# Editing a nanobody against an archaeal restriction endonuclease

The target is a restriction endonuclease from an Archaeoglobi archaeon, or possibly one domain of it. The site spans several strands, the end of a helix and nearby loops.

Target sequence: MWQKFERFIEEIFSHHGYETIVHHVFFYRARRYEVDVLAVRDERVFAVDCKFYQNHWYRRSKIRGEAKRHSRRCEALSEKLGKRVIPLLVTLIEEDILMEEGCIIISHEKLNDFLLNAEIYLEELGVIF

Starting nanobody: QVQLVESGGGLVQAGGSLRLSCAASGSGISPFIMGWYRQAPGKQRELVAAIIGSGAINYADSVKGRFTLSRDNAKNTVYLQMNSLKPEDTAVYYCNVNLSREYWGQGTQVTVSS

Structure prediction before any mutation:
Amino acid sequence: MWQKFERFIEEIFSHHGYETIVHHVFFYRARRYEVDVLAVRDERVFAVDCKFYQNHWYRRSKIRGEAKRHSRRCEALSEKLGKRVIPLLVTLIEEDILMEEGCIIISHEKLNDFLLNAEIYLEELGVIF
Amino acid sequence: QVQLVESGGGLVQAGGSLRLSCAASGSGISPFIMGWYRQAPGKQRELVAAIIGSGAINYADSVKGRFTLSRDNAKNTVYLQMNSLKPEDTAVYYCNVNLSREYWGQGTQVTVSS
């Protein structure tokens, strides 16, 4: 169930001290957007797109396309809030941590370690300095 | 149904202060995002200040150091303290609140005379 996957991801963020909202809907310049999970702790804001694909022959080009769309979505939210929103695409399928047009792509299995060491990962990915 | 009650606008001389407030009523939950936007005649609506969750506050560059955003979670109310007001701050100020969905106030006029 993909709704259970979204809730599972939200719970990981909450475990790491993030305040969260699921299915955050916003409007920007007459367009409607929706983010699966919006997570904030201190000055760090993640907007999460959750992709529940159960088999690994799902093509990486499709995942990259989703990441590009999410990056644009997060640009709109960042402009609306005046705050940098870090786009994160979380997958069910095991993958290395990747970056596609500013969106971080990560498997759910690596999310806990990613959040525990977020400053290190974000520096390595060129998101923060 | 959620209602936003805005107050605190008005006419003030340059250098003066105003305090805007926006109370969200009719909801059983605290808003995740609260803030203020403004729109001057002939211009697009722009961010003034917003708070995300309990601690991520952002201000437009033009108001930093002069405006202070705060919230009272017990009252589901956000406040904008506007000090050292300038004629350029003249605009309709809109409260923006995210609960189960996004809500906008009807706007309150702030006019700063020279």

Numbering is sequential along each chain and follows no antibody scheme. The target offers nonpolar side chains such as Ile21, Phe27, Val40 and Leu81, alongside charged Glu19, Asp42, Glu43, Lys80 and Lys83.

All structures and outcomes here are model predictions, so experiments might show something different. Each variant is built on the template, meaning the best design so far, and compared with it.

## Asn58Ser

Is Asn58Ser a predicted gain or loss for binding? Seemingly a large gain.

In the binder's CDR2 loop, Asn58 hydrogen-bonds to the backbone of target Leu81 and Gly82. Serine keeps the first bond and rests against target Gly82 and Lys83, while the backbone of binder Ile57 gains a bond to that lysine. The smaller side chain may let the loop settle closer. This variant becomes the template.

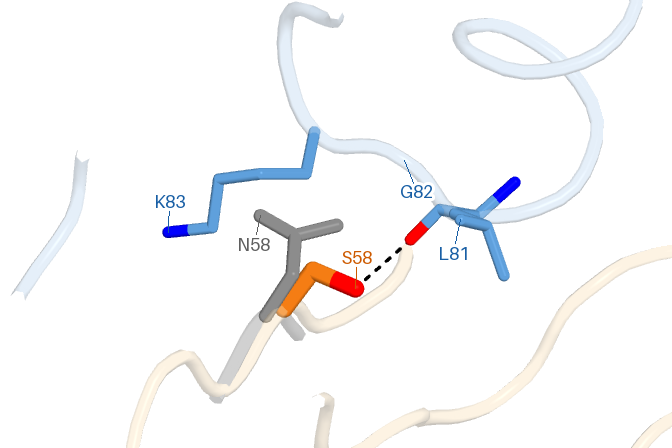
Asn58Ser beside target Leu81, Gly82 and Lys83, with the old side chain gray, the new one orange and target residues blue. Each close-up shows one of several predicted models, with close polar atoms joined by dashes; the text follows the consensus of the predictions, so the two can differ.

## Ser54Asn, Asn98Asp and Ser100Asp

Would one expect Ser54Asn, Asn98Asp and Ser100Asp to weaken binding? No, better binding is expected.

In CDR3, Asp98 trades contact with target His24 for packing on Phe26 and Phe27, a hydrogen bond to the Phe27 backbone and a salt bridge with Lys80, which binder Glu102 gives up. Binder position 100 loses its backbone bond to target Val25, while position 54 still bonds to target Glu19. Binder Ala56 gains a backbone bond with target Asp42. No single edit can take the credit, and all three enter the template.

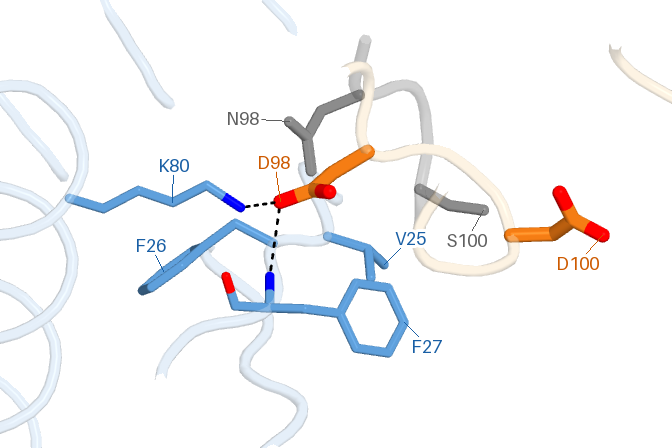
Asn98Asp and Ser100Asp near target Val25, Phe26, Phe27 and Lys80, with the old binder laid onto the new pose.

## Leu99Val

Does Leu99Val improve modelled binding, or is it a liability? It is a serious liability.

This CDR3 leucine only grazes target Val25 and Phe27, and valine only grazes Ile21, so direct contacts explain little. The loop may shift, since binder Asn96 loses its bond to target Lys80 and binder Asp98 leaves target Phe26. Leucine stays.

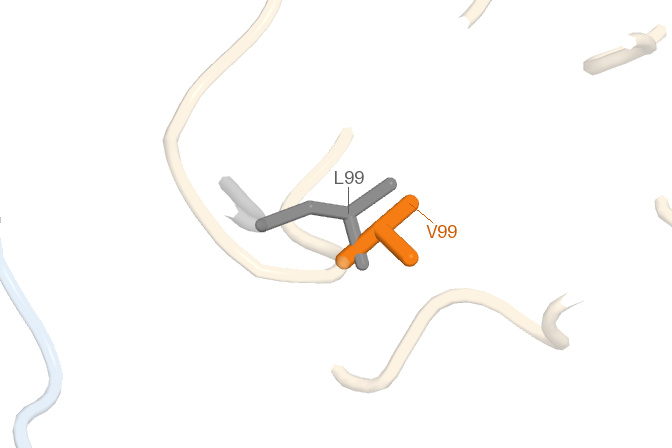
Leu99Val, with the old binder laid onto the new pose.

## Ser58Glu, Asn96Ser and Asp100Leu

Which way do Ser58Glu, Asn96Ser and Asp100Leu shift predicted affinity? Steeply downward.

In the template, Ser58 bonds to the backbone of target Leu81, Asn96 bonds to target Lys80, and Asp100 brushes target Phe27. The variant cannot be placed reliably on the target, so its contacts offer no explanation. The template stands.

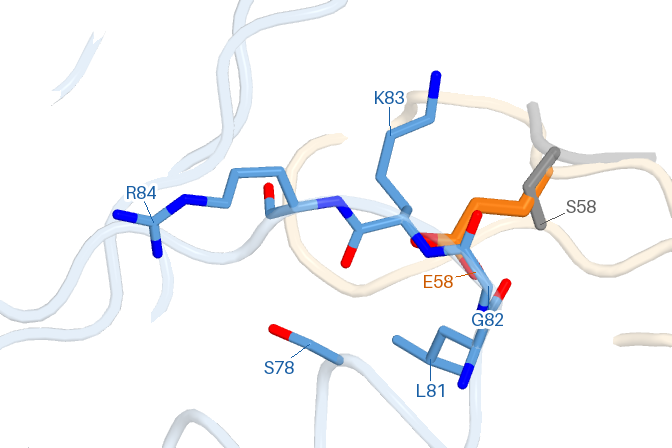
Ser58Glu near target Leu81, Gly82 and Lys83, with the variant laid onto the earlier design's pose.

## Phe32Leu, Asn54Arg and Leu99Met

If the template acquires Phe32Leu, Asn54Arg and Leu99Met, where does computed binding move? Downward, most likely.

In CDR1, Phe32 covers target Glu19, Thr20, Ile21, Leu38 and Val40, whereas the smaller leucine misses Thr20 and Leu38. Binder Arg54 keeps only the backbone hydrogen bond to target Glu19 and forms no salt bridge, and binder Met99 makes little contact. Reduced packing may contribute, but the edits cannot be separated. None is kept.

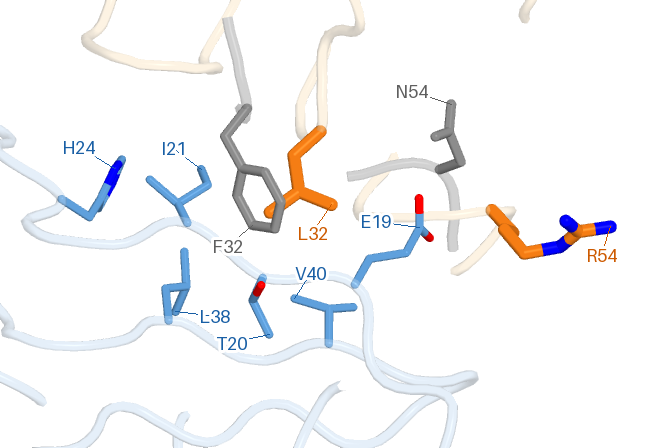
Phe32Leu and Asn54Arg with target Glu19, Thr20, Ile21, Leu38 and Val40.

## Asp98Glu

Is Asp98Glu a gain or a loss for predicted binding? Apparently a loss.

Glutamate preserves the salt bridge with target Lys80 but lies against His24, giving up aspartate's contacts with Phe26 and Phe27. Binder Asn96 also loses its bond to that lysine. The charge is unchanged, so the extra length probably spoils the fit. Aspartate stays.

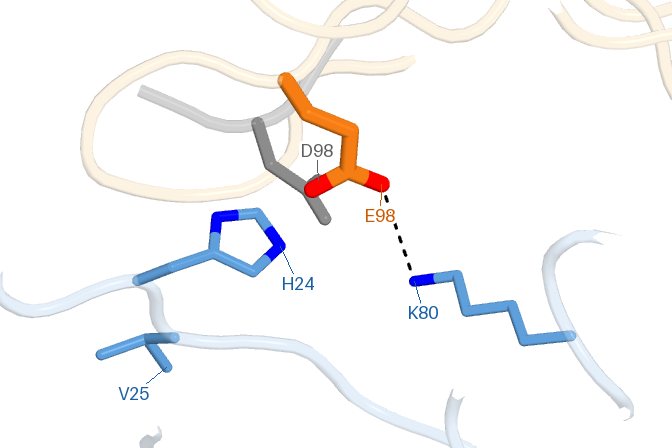
Asp98Glu near target His24, Val25 and Lys80, with the old binder laid onto the new pose.

## Ile52Val, Gly55Ser and Ser58Arg

Is a variant with Ile52Val, Gly55Ser and Ser58Arg predicted to bind less well than the template? Yes, its predicted affinity is much lower.

Binder Ile52 reaches target Val40, Val45, Leu81 and Lys83, but the shorter valine reaches only Val40. Binder Arg58 bonds to target Gly82 instead of Leu81, and binder Ile57 loses its bond to target Lys83. These changes seem to outweigh a new bond from binder Ser55 to the backbone of target Asp42. The template is unchanged.

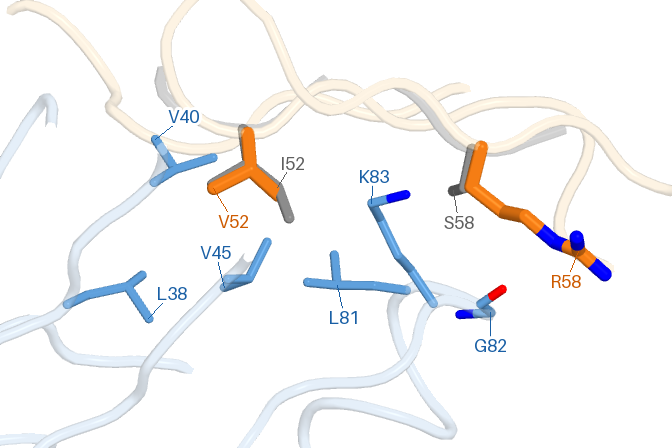
Ile52Val and Ser58Arg with target Val40, Val45, Leu81, Gly82 and Lys83.

## Gly55Thr

Does Gly55Thr help binding or hinder it? It is predicted to help.

This CDR2 glycine hardly meets the target. Threonine packs against target Asp42 and hydrogen-bonds to its backbone, while the backbone of binder Ile57 gains a bond to target Glu43. A small polar side chain plausibly fastens the two loops together, although binder Ile52 loses touch with target Val45. The edit joins the template.

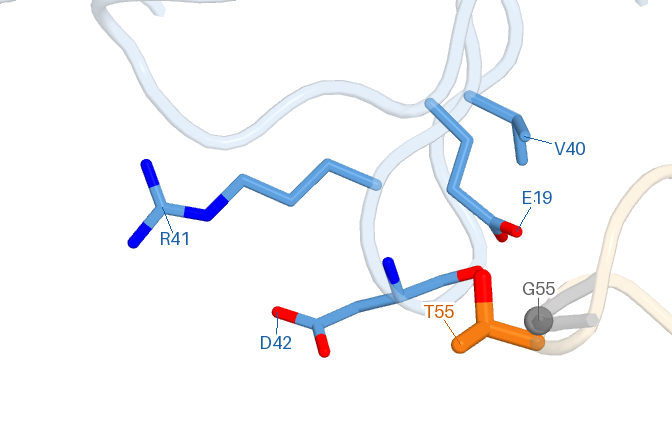
Gly55Thr beside target Glu19, Val40, Arg41 and Asp42.

## Ser58Tyr

In which direction does Ser58Tyr shift affinity? Predicted affinity drops sharply.

Tyrosine lies against target Val45 and Lys83 but lacks serine's bond to the Leu81 backbone. Binder Thr55 also loses its bond to target Asp42, suggesting that the bulky ring displaces CDR2. Serine stays.

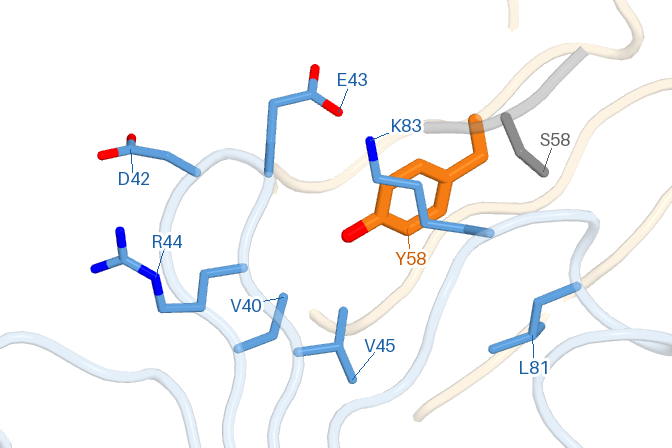
Ser58Tyr with target Val45, Leu81 and Lys83.

## Ser58Thr

Suppose the template takes on Ser58Thr: which way would binding move? Downward, the prediction says.

Threonine retains a hydroxyl but bonds to the backbone of target Gly82 instead of Leu81. Neighboring binder Ile57 loses its backbone bonds to target Glu43 and Lys83. Even one added methyl group seems awkward here, and the edit is dropped.

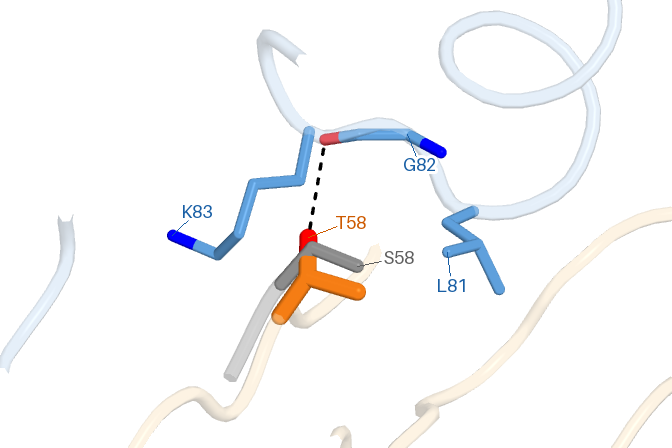
Ser58Thr beside target Leu81, Gly82 and Lys83.

## Ala56Arg

Would you call Ala56Arg a gain or a loss for binding? It is modelled as a large loss.

Binder Ala56 shares a backbone hydrogen bond with target Asp42 and touches Glu43. Arginine forms a salt bridge with that glutamate, but loses the backbone bond and brings its positive charge near target Lys83. Repulsion and disturbed loop pairing probably cost more than the bridge returns. Alanine stays.

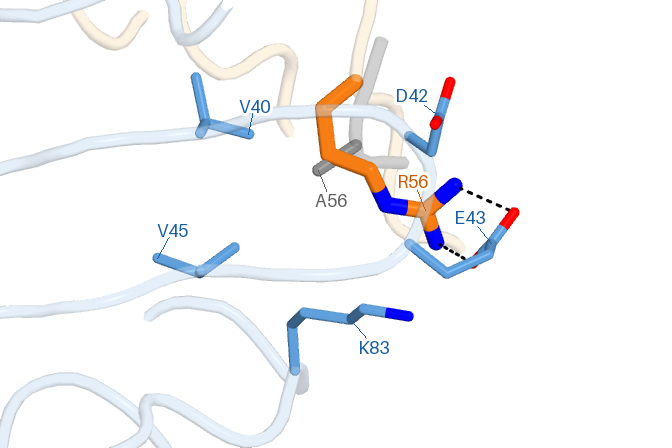
Ala56Arg among target Val40, Asp42, Glu43 and Lys83.

## Ile33Ser, Asp98Val and Leu99Trp

Is a variant with Ile33Ser, Asp98Val and Leu99Trp expected to bind less well than the template? Yes, it is predicted to bind more weakly.

In CDR1, Ile33 touches target His24, Leu38 and Leu81, while serine finds no lasting contact. Binder Val98 rests on target His24 and cannot reproduce aspartate's polar bonds to Phe27 and Lys80. Binder Trp99 merely skims target Ile21. Any of the three could contribute, and none is carried forward.

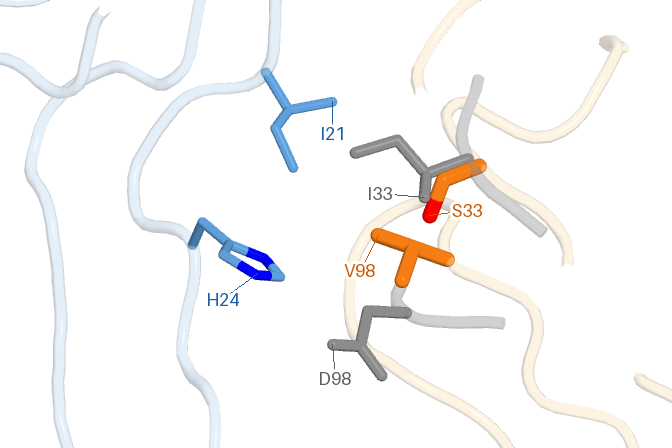
Asp98Val and Ile33Ser near target Ile21 and His24, with the old binder laid onto the new pose.

## Phe32Ser, Ala50Ser and Ser58Glu

Do Phe32Ser, Ala50Ser and Ser58Glu improve binding, or are they a liability? Together they are a major predicted liability.

Binder Ser32 gives up nearly all of the ring's packing. Binder Ser50 adds a bond to the backbone of target Leu81. Binder Glu58 loses its own bond there and pairs with target Lys83, but sits near the target's like-charged Glu43. Lost packing and repulsion may both matter. The template stands.

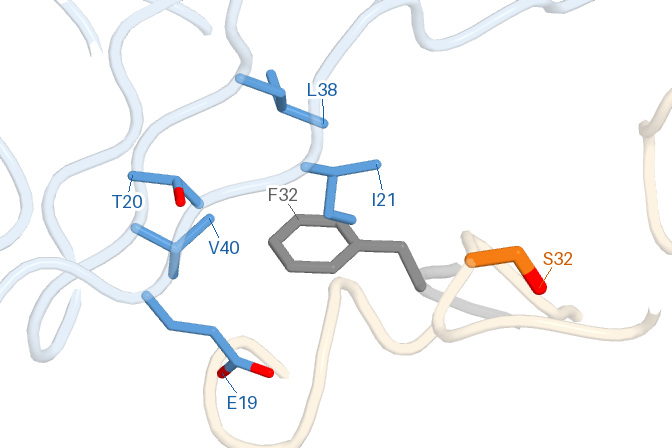
Phe32Ser with target Glu19, Thr20, Ile21, Leu38 and Val40.

## Ala50Tyr, Thr55Lys and Asp100Tyr

Where do Ala50Tyr, Thr55Lys and Asp100Tyr send affinity? Computed affinity falls a long way.

Binder Lys55 exchanges threonine's hold on target Asp42 for a backbone bond to Glu19. Binder Tyr50 adds a bond to target Leu81, but binder Ile52 loses contact with that leucine, perhaps through crowding. Binder Tyr100 stays peripheral. The cause is not isolated, and all three edits are dropped.

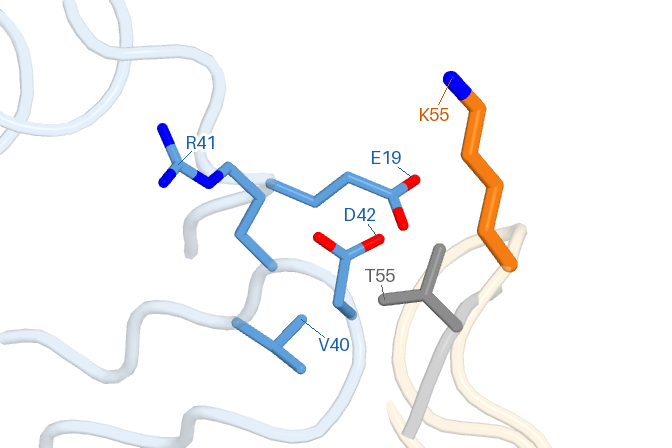
Thr55Lys near target Glu19, Val40, Arg41 and Asp42.

## Ile33Val

If the template acquires Ile33Val, which way does predicted binding move? Probably nowhere; it stays about level.

Valine keeps isoleucine's contacts with target His24 and Leu81 but misses Leu38. Binder Ile52 picks up target Leu38 and Val45, which may compensate. The template keeps isoleucine.

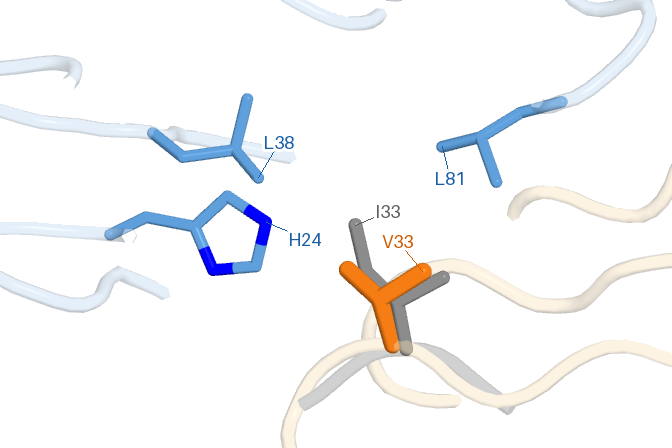
Ile33Val with target His24, Leu38 and Leu81.

## The resulting design

The best design carries Ser54Asn, Gly55Thr, Asn58Ser, Asn98Asp and Ser100Asp. Its interface is confidently modelled, and it is predicted to bind far better than the starting nanobody.

Final sequence: QVQLVESGGGLVQAGGSLRLSCAASGSGISPFIMGWYRQAPGKQRELVAAIIGNTAISYADSVKGRFTLSRDNAKNTVYLQMNSLKPEDTAVYYCNVDLDREYWGQGTQVTVSS

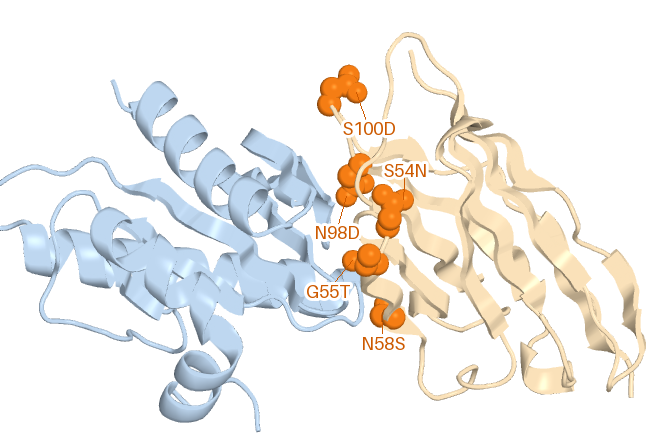
The final complex, with the target pale blue, the binder pale orange and side chains that differ from the start as orange spheres.

## What this target wants

The predictions favor a nonpolar center, with binder Phe32 spread over the target's strands and binder Ile33, Leu47, Ala50 and Ile52 gathered around target Leu81. Valine serves about as well at binder position 33. Evidence for positions 32, 50 and 52 comes only from combined edits, and position 47 is untested.

In CDR2, they favor small side chains that allow hydrogen bonds involving the backbone: threonine at 55 and alanine at 56 against target Asp42, and serine at 58 against target Leu81. In CDR3, they favor aspartate at 98, linking target Phe27 and Lys80, and leucine at 99 despite its scant contact.

They argue against enlarging binder positions 56 and 58, lengthening the acid at 98 and shortening the leucine at 99. On this surface, a new salt bridge appears to be a poor trade for well-fitted backbone bonds.